The site on this Cro/CI family transcriptional regulator from Chromobacteriaceae poses a mixed chemical problem. Its helices and loops present aromatic and aliphatic side chains, which are costly to leave in water, beside charged groups and backbone atoms, which are costly to bury without a partner. A binder, here a nanobody, has to accommodate both.

Target sequence: MDDKDIIENLGGVKRVSTVCGISPSAVSQWKASNSIPRGWKMFFLAAFPAECGLPAAPDFRSGLTITPPTHAPTT

Starting nanobody: QVQLVETGGGLVQPGGSLRLSCAASGFSISGNLMGWARQVPGKGLEWVSYINKNGLIDYQDSVKGRFTISRDNAKSTVYLQMNSLKPEDTAVYYCATVISDGGDRDSSLSWGQGTQVTVSS

Folding the sequences together gives this model.
């Protein structure tokens, strides 16, 4: 599922901008570039899995797992 | 550096209450989406509640009416009041934030180390 389709499934630019608390123009740019910023995409996958093309149950067992980030290396 | 530290987890009986706290540092909690997620062992991550920088609050349907998210900007702390707890609420609870530049570039999702909540008789 393309990122622009995720934005439409979430209710369009206005709805997504309201949920994220950011400008509609920023969300429109995500749609135009077909690229949701990584942090927001992880949030959508966790909070709105069906709209992201995942099973209606919030379960990523079908080959995908979202783990809590502990990605800060030392330094 | 962004740090999130969860406290307040524990063992409670069904029907009981817990209040989770998330102490944040390295960023402004008022300027970013804050939220709580949970993970049952062997399952994927599940978002529970969020409050965005404009004060918009939402809850997963299964916790609506039982859980309340709030924040105290002066203490840089986010809370989750959990009432009428059920066995299915058993999980590790994580405080999380989406830090964004407000534009078209980067955002990141940061988590704490989690606090265990166990609801069992």

Every structure and binding outcome below is computed, not measured. Residues are numbered sequentially along each chain, not by an antibody scheme. Substitutions are always in the binder, and target residues are identified as such. Each variant is made from and compared with the parent sequence, the best design up to that point.

## Variant 1

Binder Asn54 in CDR2 grazes target Gly21, and Asp104 in CDR3 rests against target Gln29. What follows from N54M and D104F?

Prediction: Both substitutions together are predicted to be tolerated, with no clear gain, and the parent stays. Met54 settles against target Gly21, and Phe104 against target Ala26 and Gln29. These nonpolar contacts may be too peripheral to matter.

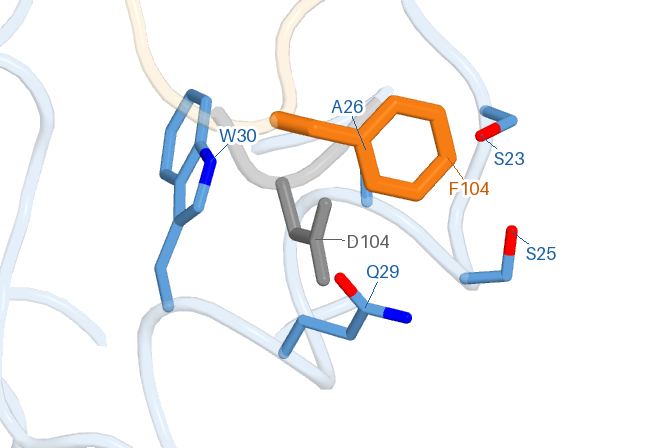
D104F near target Ala26 and Gln29, with the old side chain gray, the new one orange and target residues blue. Throughout, dashed lines are the polar contacts of just the one model drawn; the text counts only contacts that most of the models share.

## Variant 2

Binder Leu33 (CDR1) and Val98 (CDR3) lie against target Trp40 and Phe43. Tyr50 (CDR2) meets target Val19, Phe43 and Phe48, while Asn54 skims target Gly21. How do L33Y, Y50N, N54P and V98L fare?

Prediction: Predicted affinity falls sharply, and no reliable binding arrangement emerges. Enlarging both residues at the target's aromatic pair may crowd it, but the four effects cannot be separated.

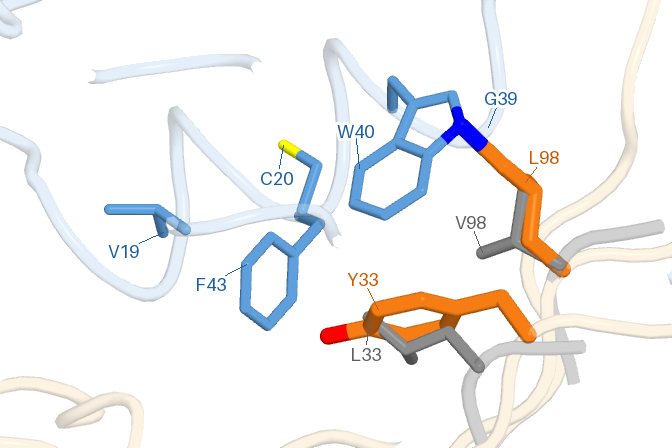
L33Y and V98L with target Trp40 and Phe43.

## Variant 3

Besides the contacts of binder Leu33 and Val98 with target Trp40 and Phe43, CDR3 sets Leu109 against target Met42 and Gly103 just within reach of target Ala26 and Trp30. What do L33F, V98R, G103L and L109K do?

Prediction: The set is predicted to be severely damaging, and the complex cannot be modelled with confidence. Placing charged arginine and lysine against nonpolar surface is one plausible cause.

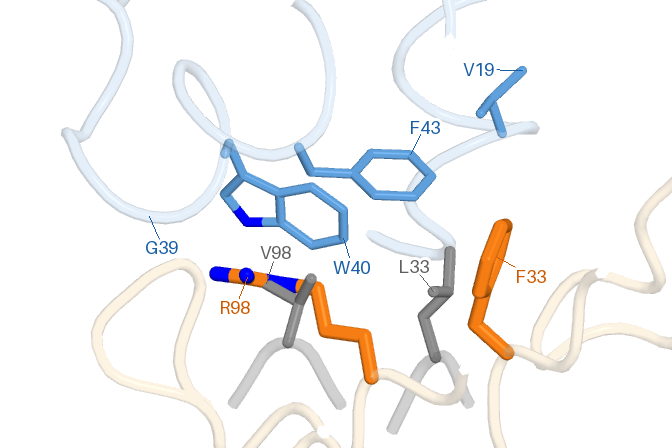
L33F and V98R with target Gly39, Trp40 and Phe43.

## Variant 4

In CDR2, binder Lys53 lies against target Gly21 and hydrogen-bonds to its backbone, while Leu56 touches target Thr18. What is the effect of K53R and L56Y?

Prediction: The pair is expected to enhance affinity, and this variant becomes the parent. Arg53 stays against target Gly21 without the hydrogen bond, Tyr56 covers target Thr18 and Val19, and binder Asn52 gains contact with target Cys20. The ring's broader coverage of the helix probably helps, though neither substitution is tested alone.

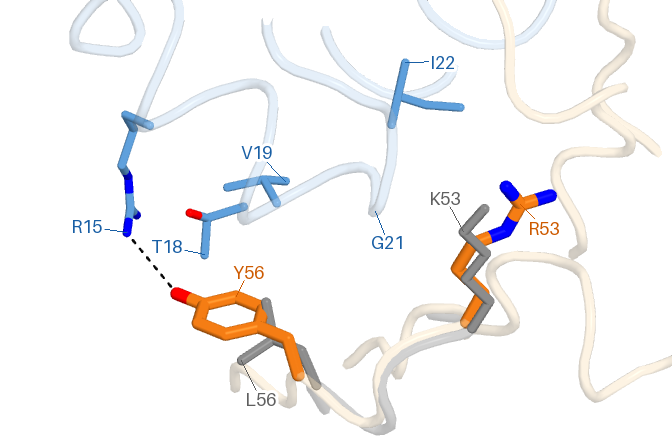
L56Y and K53R with target Thr18, Val19 and Gly21.

## Variant 5

Binder Tyr56 covers target Thr18 and Val19. In CDR3, Ser107 hydrogen-bonds to the backbone of target Gly39 and Trp40, Ser108 brushes target Gly39, and Gly102 brushes target Ile22 and Ser23. What happens with Y56L, G102W, S107T and S108G?

Prediction: Predicted affinity falls. The binder shifts, Leu56 reaches only target Thr18, and Gly108 skims target Gly39 and Met42. Trp102 and Thr107 find no lasting partner, while binder Tyr50 leaves target Phe48 and Asn52 leaves target Cys20. Losing the serine's hydrogen bonds and the tyrosine's coverage could both contribute.

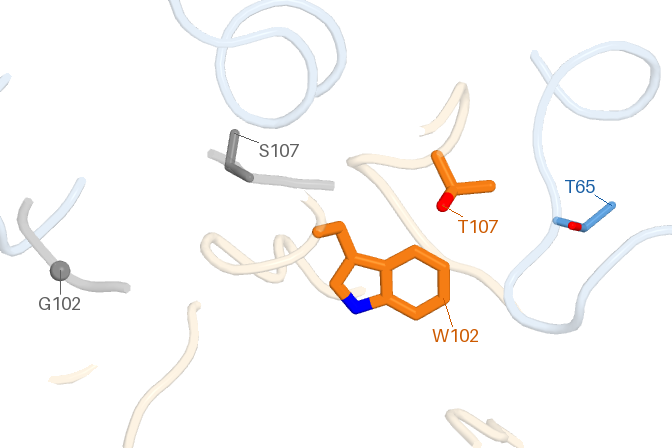
S107T and G102W with target Thr65, the old binder laid onto the new pose.

## Variant 6

Binder Tyr50 spans target Val19, Phe43 and Phe48, whereas Gly102 hardly reaches target Ile22 and Ser23. How does the complex respond to Y50L and G102P?

Prediction: Predicted affinity is essentially unchanged, so the parent is retained. Leu50 keeps only target Phe43, Pro102 has no stable contact, and binder Asn52 adds target Gly21. An aromatic ring at position 50 appears dispensable.

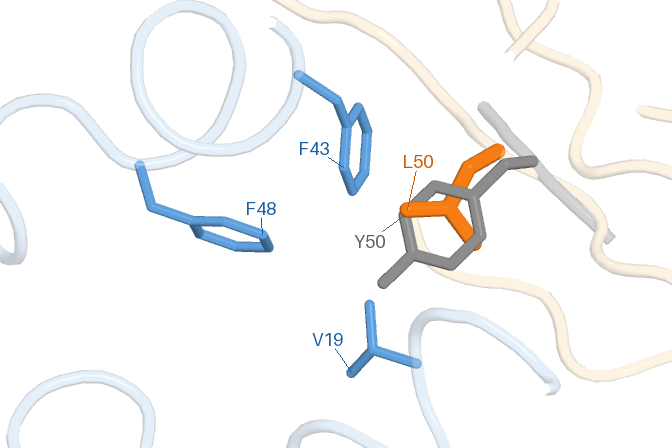
Y50L with target Val19, Phe43 and Phe48.

## Variant 7

Binder Leu33 sits against target Trp40 and Phe43. Asn52 hydrogen-bonds to the backbone of target Thr18 and Val19 and touches target Cys20. What comes of L33S and N52E?

Prediction: A large drop in affinity is expected, with no dependable model of the complex. Serine offers the aromatic rings little nonpolar surface, and glutamate cannot donate hydrogen bonds to backbone carbonyls as asparagine can. Either could be responsible.

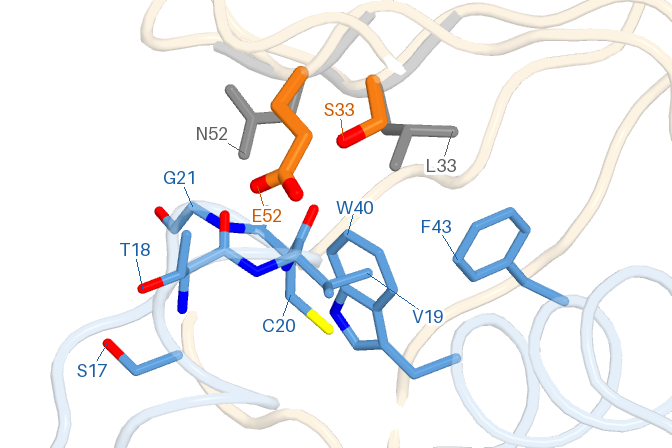
N52E and L33S near target Thr18, Val19, Trp40 and Phe43, the variant laid onto the earlier design's pose.

## Variant 8

Binder Tyr50 and Asn52 flank target Val19, Ser100 in CDR3 touches and hydrogen-bonds to target Trp40, and Gly102 skims target Ile22 and Ser23. What is expected of Y50R, N52G, S100D and G102A?

Prediction: These substitutions are predicted to be highly damaging and leave the binder's placement uncertain. Glycine removes the amide that bonds to the target backbone, and new charges arrive beside hydrophobic residues, so several explanations are possible.

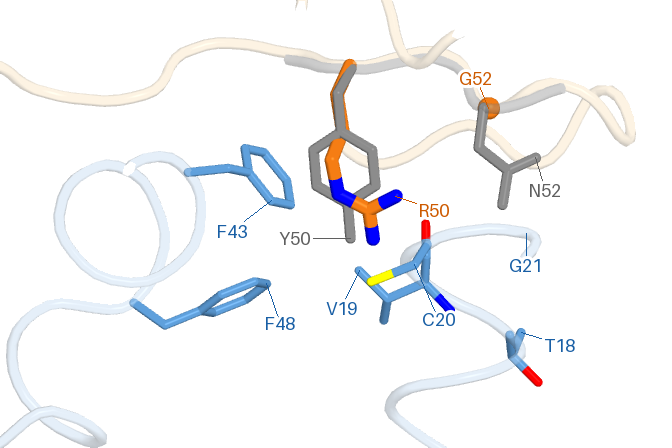
Y50R and N52G near target Thr18, Val19, Phe43 and Phe48, the variant laid onto the earlier design's pose.

## Variant 9

Binder Tyr50 meets target Val19, Phe43 and Phe48, and Leu109 meets target Met42. What do Y50A and L109A bring?

Prediction: Predicted affinity falls steeply. Ala50 loses touch with the target, although Ala109 contacts target Gly39 and Met42. Binder Leu45 gains target Ala46, and Asn52 gains target Gly21. Methyl groups probably bury too little surface, a loss these new contacts do not repay.

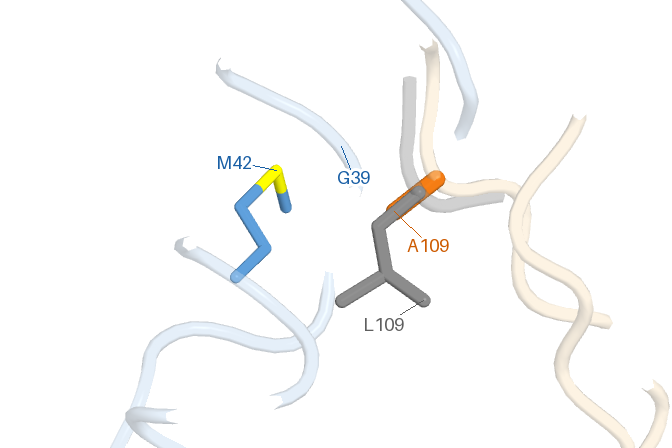
L109A with target Gly39 and Met42, the old binder laid onto the new pose.

## Variant 10

Binder Leu33 rests on target Trp40 and Phe43, and Asn54 lies at the fringe of target Gly21. How do L33Y and N54W perform?

Prediction: The pair is expected to reduce affinity greatly. Tyr33 keeps both aromatic partners, and Trp54 spreads over target Ser17, Gly21, Ile22 and Ser23. Binder Asn52 and Arg53 also gain interactions with target Gly21. However, binder Trp47 loses target Ala46, and Tyr50 loses target Phe43 and Phe48. The added bulk seems to pry the binder away from the hydrophobic patch.

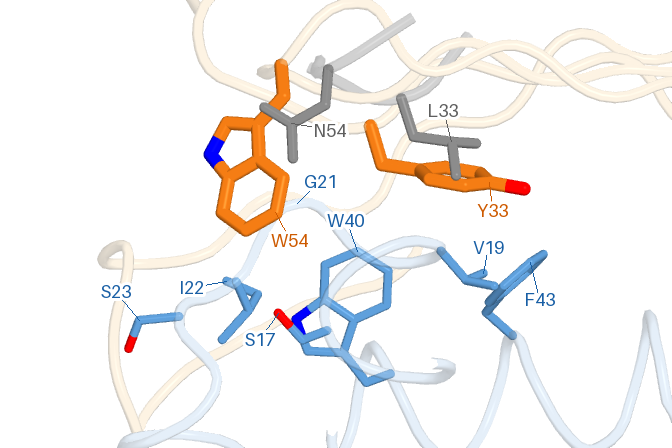
L33Y and N54W with target Gly21, Ile22, Trp40 and Phe43.

## Variant 11

Binder Ser100 touches and hydrogen-bonds to target Trp40, while Gly102 grazes target Ile22 and Ser23. What results from S100T and G102T?

Prediction: The changes are predicted to be tolerated, without displacing the parent. Thr100 touches target Trp40 but forms no hydrogen bond, and Thr102 has no persistent contact. Binder Arg53 bonds to the backbone of target Gly21, and Asp104 reaches target Ile22. The serine's hydrogen bond seems either minor or compensated.

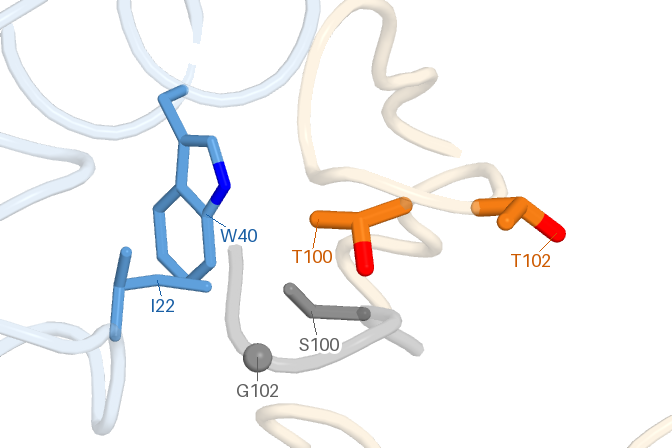
S100T and G102T with target Ile22 and Trp40.

## Variant 12

Binder Asn52 bonds to the backbone of target Thr18 and Val19, and Ser100 bonds to target Trp40. Where do N52T and S100D lead?

Prediction: Predicted affinity drops far below the parent's. Thr52 keeps contact with target Cys20 but loses the backbone bonds, and Asp100 only brushes target Trp40. Since variant 11 gives up the bond at position 100 without apparent cost, suspicion falls on the missing amide, though aspartate's charge may also hurt.

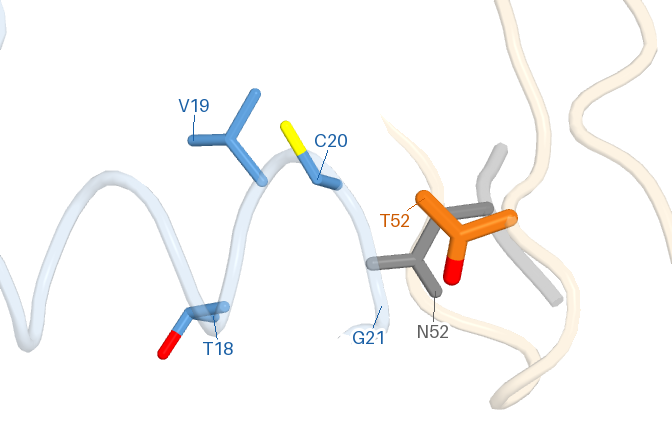
N52T with target Thr18, Val19, Cys20 and Gly21.

## Variant 13

Binder Tyr50 and Asn52 engage target Val19 and its surroundings, Ser100 engages target Trp40, and Asp58 in CDR2 has no regular partner. What about Y50W, N52Y, D58Q and S100F?

Prediction: The combination is predicted to be very damaging, and no trustworthy complex is obtained. Three larger aromatic side chains may overfill the interface, and the asparagine's hydrogen bonds are again forfeited.

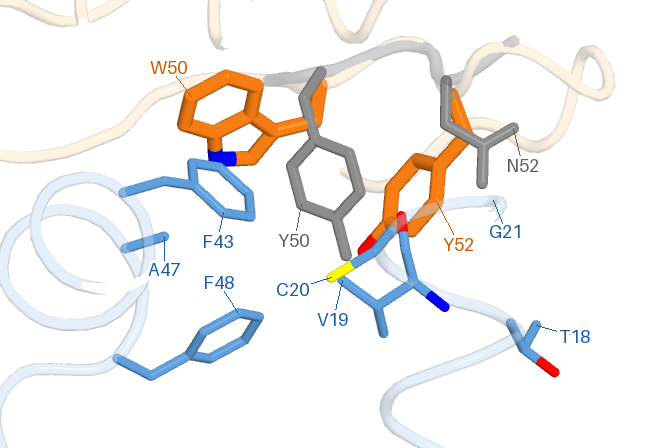
N52Y and Y50W near target Val19, Cys20, Phe43 and Phe48, the variant laid onto the earlier design's pose.

## Variant 14

Binder Arg53 touches target Gly21, and Leu109 touches target Met42. Gly102 skims target Ile22 and Ser23, and Asp104 skims target Gln29 and Trp30. How do R53I, G102A, D104Y and L109F compare?

Prediction: They are expected to reduce affinity. Ile53 keeps target Gly21, which binder Asn52 also gains, and Ala102 contacts nothing consistently. Tyr104 meets target Ile22 and Ala26 and makes a backbone hydrogen bond to target Trp30, while Phe109 covers target Gly39, Met42 and Phe43. Binder Ser100 no longer rests on target Trp40, but the mostly richer contacts do not explain the decline.

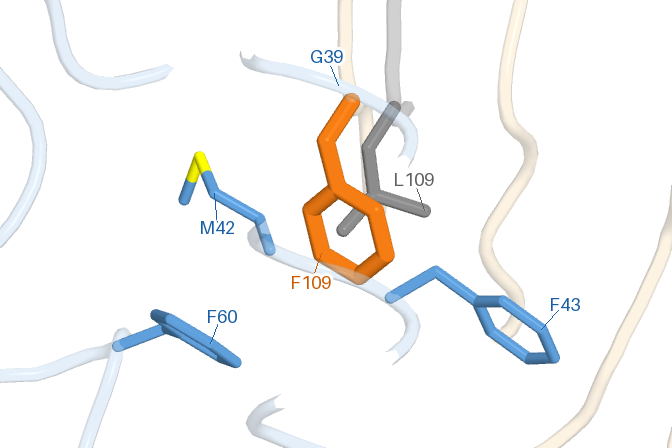
L109F with target Gly39, Met42, Phe43 and Phe60.

## Variant 15

Binder Ser28 and Gly31 in CDR1 and Ile99 in CDR3 make no lasting target contact, whereas Tyr50 meets target Val19, Phe43 and Phe48. What follows from S28T, G31D, Y50L and I99T?

Prediction: Predicted affinity rises, and this variant becomes the parent. Thr28, Asp31 and Thr99 remain clear of the target, Leu50 only brushes target Val19 and Phe43, and binder Ser100 leaves target Trp40. In this model, binder Tyr56 hydrogen-bonds to target Arg15, and Asp58 forms a salt bridge with it. Y50L brings no gain in variant 6, so indirect effects on loop shape may be involved; the substituted residues' own contacts give no explanation.

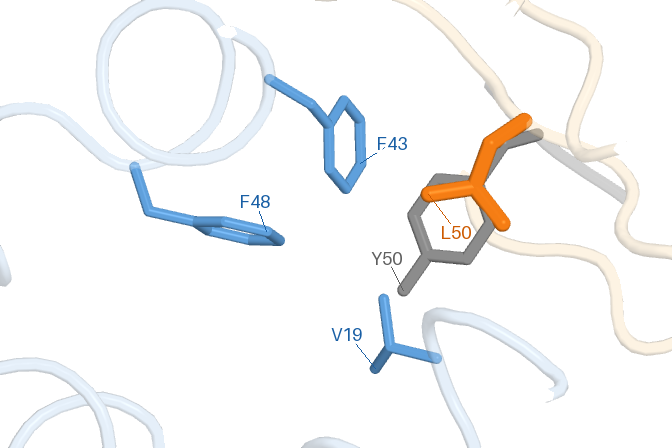
Y50L with target Val19, Phe43 and Phe48.

## Variant 16

Binder Leu33 lies against target Trp40 and Phe43. Asn52 bonds to the backbone of target Thr18 and Val19 and touches target Cys20 and Gly21. What do L33I and N52L do?

Prediction: A major loss of affinity is predicted, and the binder finds no convincing position. Both substitutions roughly preserve size, which points to chemistry or shape: leucine lacks asparagine's hydrogen-bonding group, and isoleucine branches closer to the backbone than leucine does.

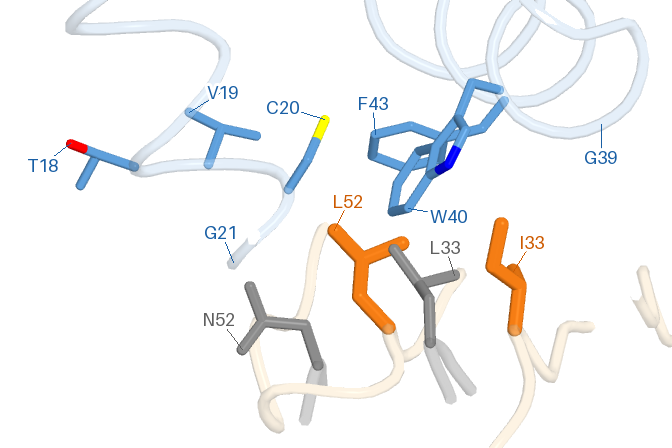
N52L and L33I near target Thr18, Val19, Trp40 and Phe43, the variant laid onto the earlier design's pose.

## Variant 17

Binder Arg53 and Asn54 border target Gly21. Tyr56 bonds to target Arg15 and covers target Thr18 and Val19, and Ser107 bonds to the backbone of target Gly39 and Trp40. What happens with R53S, N54Q, Y56W and S107P?

Prediction: Predicted affinity falls markedly. Ser53 bonds to the backbone of target Gly21, and Gln54 rests against that glycine. Trp56 covers target Arg15, Thr18 and Val19 without a hydrogen bond. Pro107 touches target Pro37 and Trp40 but keeps only the main-chain bond to target Gly39. The two lost hydroxyl groups may be worth more than the added packing.

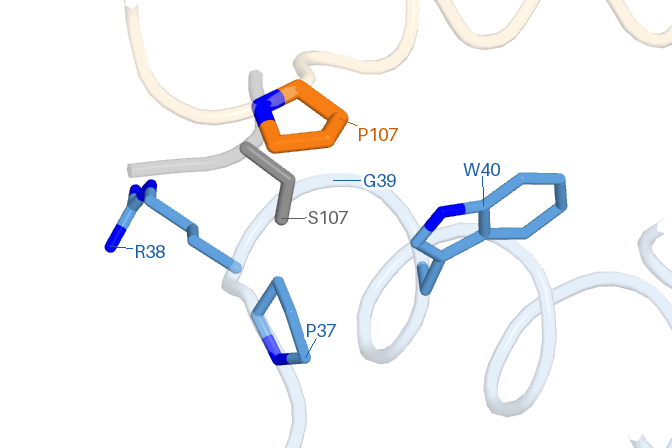
S107P with target Pro37, Arg38, Gly39 and Trp40.

## Variant 18

Binder Tyr56 and Asp58 both engage target Arg15, Arg53 touches target Gly21, and Ser100 has no steady partner. How do R53K, Y56L, D58Y and S100N fare?

Prediction: The set is expected to reduce affinity. Lys53 keeps target Gly21, Leu56 touches only target Thr18, Tyr58 makes no stable contact, and Asn100 grazes target Trp40. Binder Asn52 also loses target Cys20. Leaving the target's arginine without either polar partner is a likely cost.

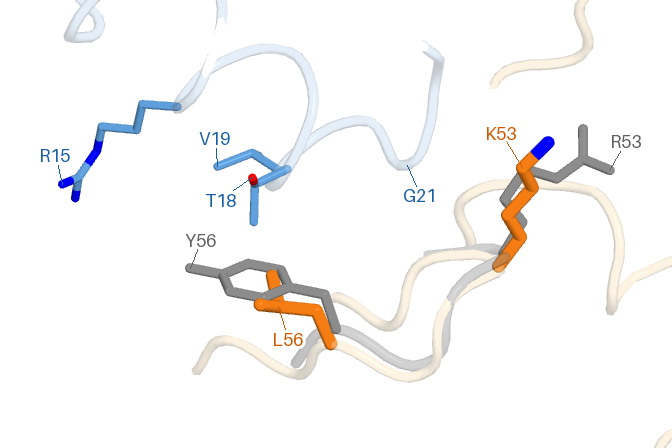
Y56L and R53K with target Arg15, Thr18, Val19 and Gly21.

## Variant 19

Binder Leu33 contacts target Trp40 and Phe43, and Arg53 contacts target Gly21. What is the effect of L33W and R53H?

Prediction: The pair is predicted to be strongly damaging. Trp33 still meets both rings, and His53 touches target Gly21 and bonds to its backbone. Yet the binder shifts, separating Asn52 from target Cys20 and Val98 from target Phe43. The bulky indole probably acts as a wedge.

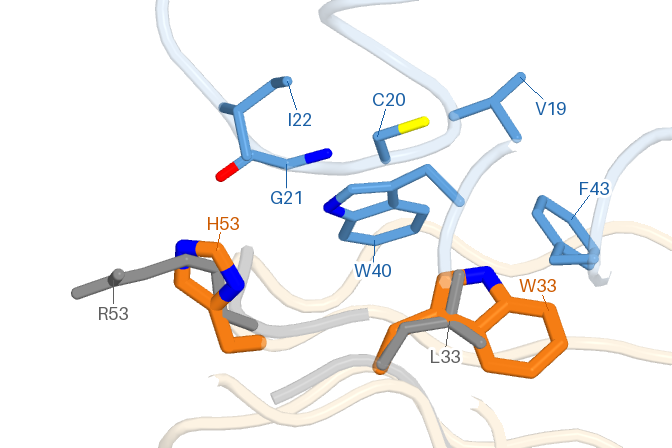
L33W and R53H with target Gly21, Trp40 and Phe43.

## What the predictions favor

The best design is variant 15, which carries S28T, G31D, Y50L, K53R, L56Y and I99T. Its predicted affinity is far above that of the start, although the modelled interface is only moderately confident.

Final sequence: QVQLVETGGGLVQPGGSLRLSCAASGFTISDNLMGWARQVPGKGLEWVSLINRNGYIDYQDSVKGRFTISRDNAKSTVYLQMNSLKPEDTAVYYCATVTSDGGDRDSSLSWGQGTQVTVSS

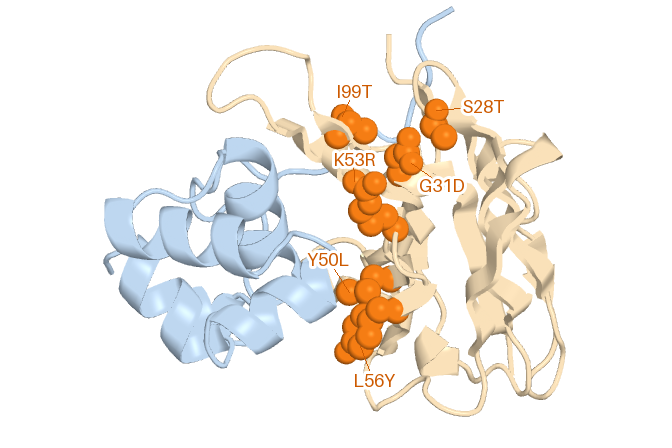
The whole final complex, with the target pale blue, the binder pale orange and side chains that differ from the start as orange spheres.

The predictions favor compact aliphatic side chains against target Trp40 and Phe43, supplied by binder Leu33 and Val98. Framework Trp47 covers target Phe43, Ala46 and Ala47, and Leu109 covers target Met42. At position 50, leucine or tyrosine serves, while variants with much smaller, charged or larger residues fare poorly.

Around this nonpolar center, the models favor well-placed polar groups: the amide of binder Asn52 at the backbone of target Thr18 and Val19, the hydroxyl of Ser107 at the backbone of target Gly39 and Trp40, and Tyr56 with Asp58 at target Arg15. Binder positions 54, 100, 102 and 104 accept some changes without a predicted gain.

Every variant replacing binder Leu33 or Asn52 has much lower predicted affinity, though always alongside other substitutions. The predictions therefore favor keeping both, and avoiding extra bulk or charge against the target's aromatic rings and any trade of the polar anchors for more contact surface.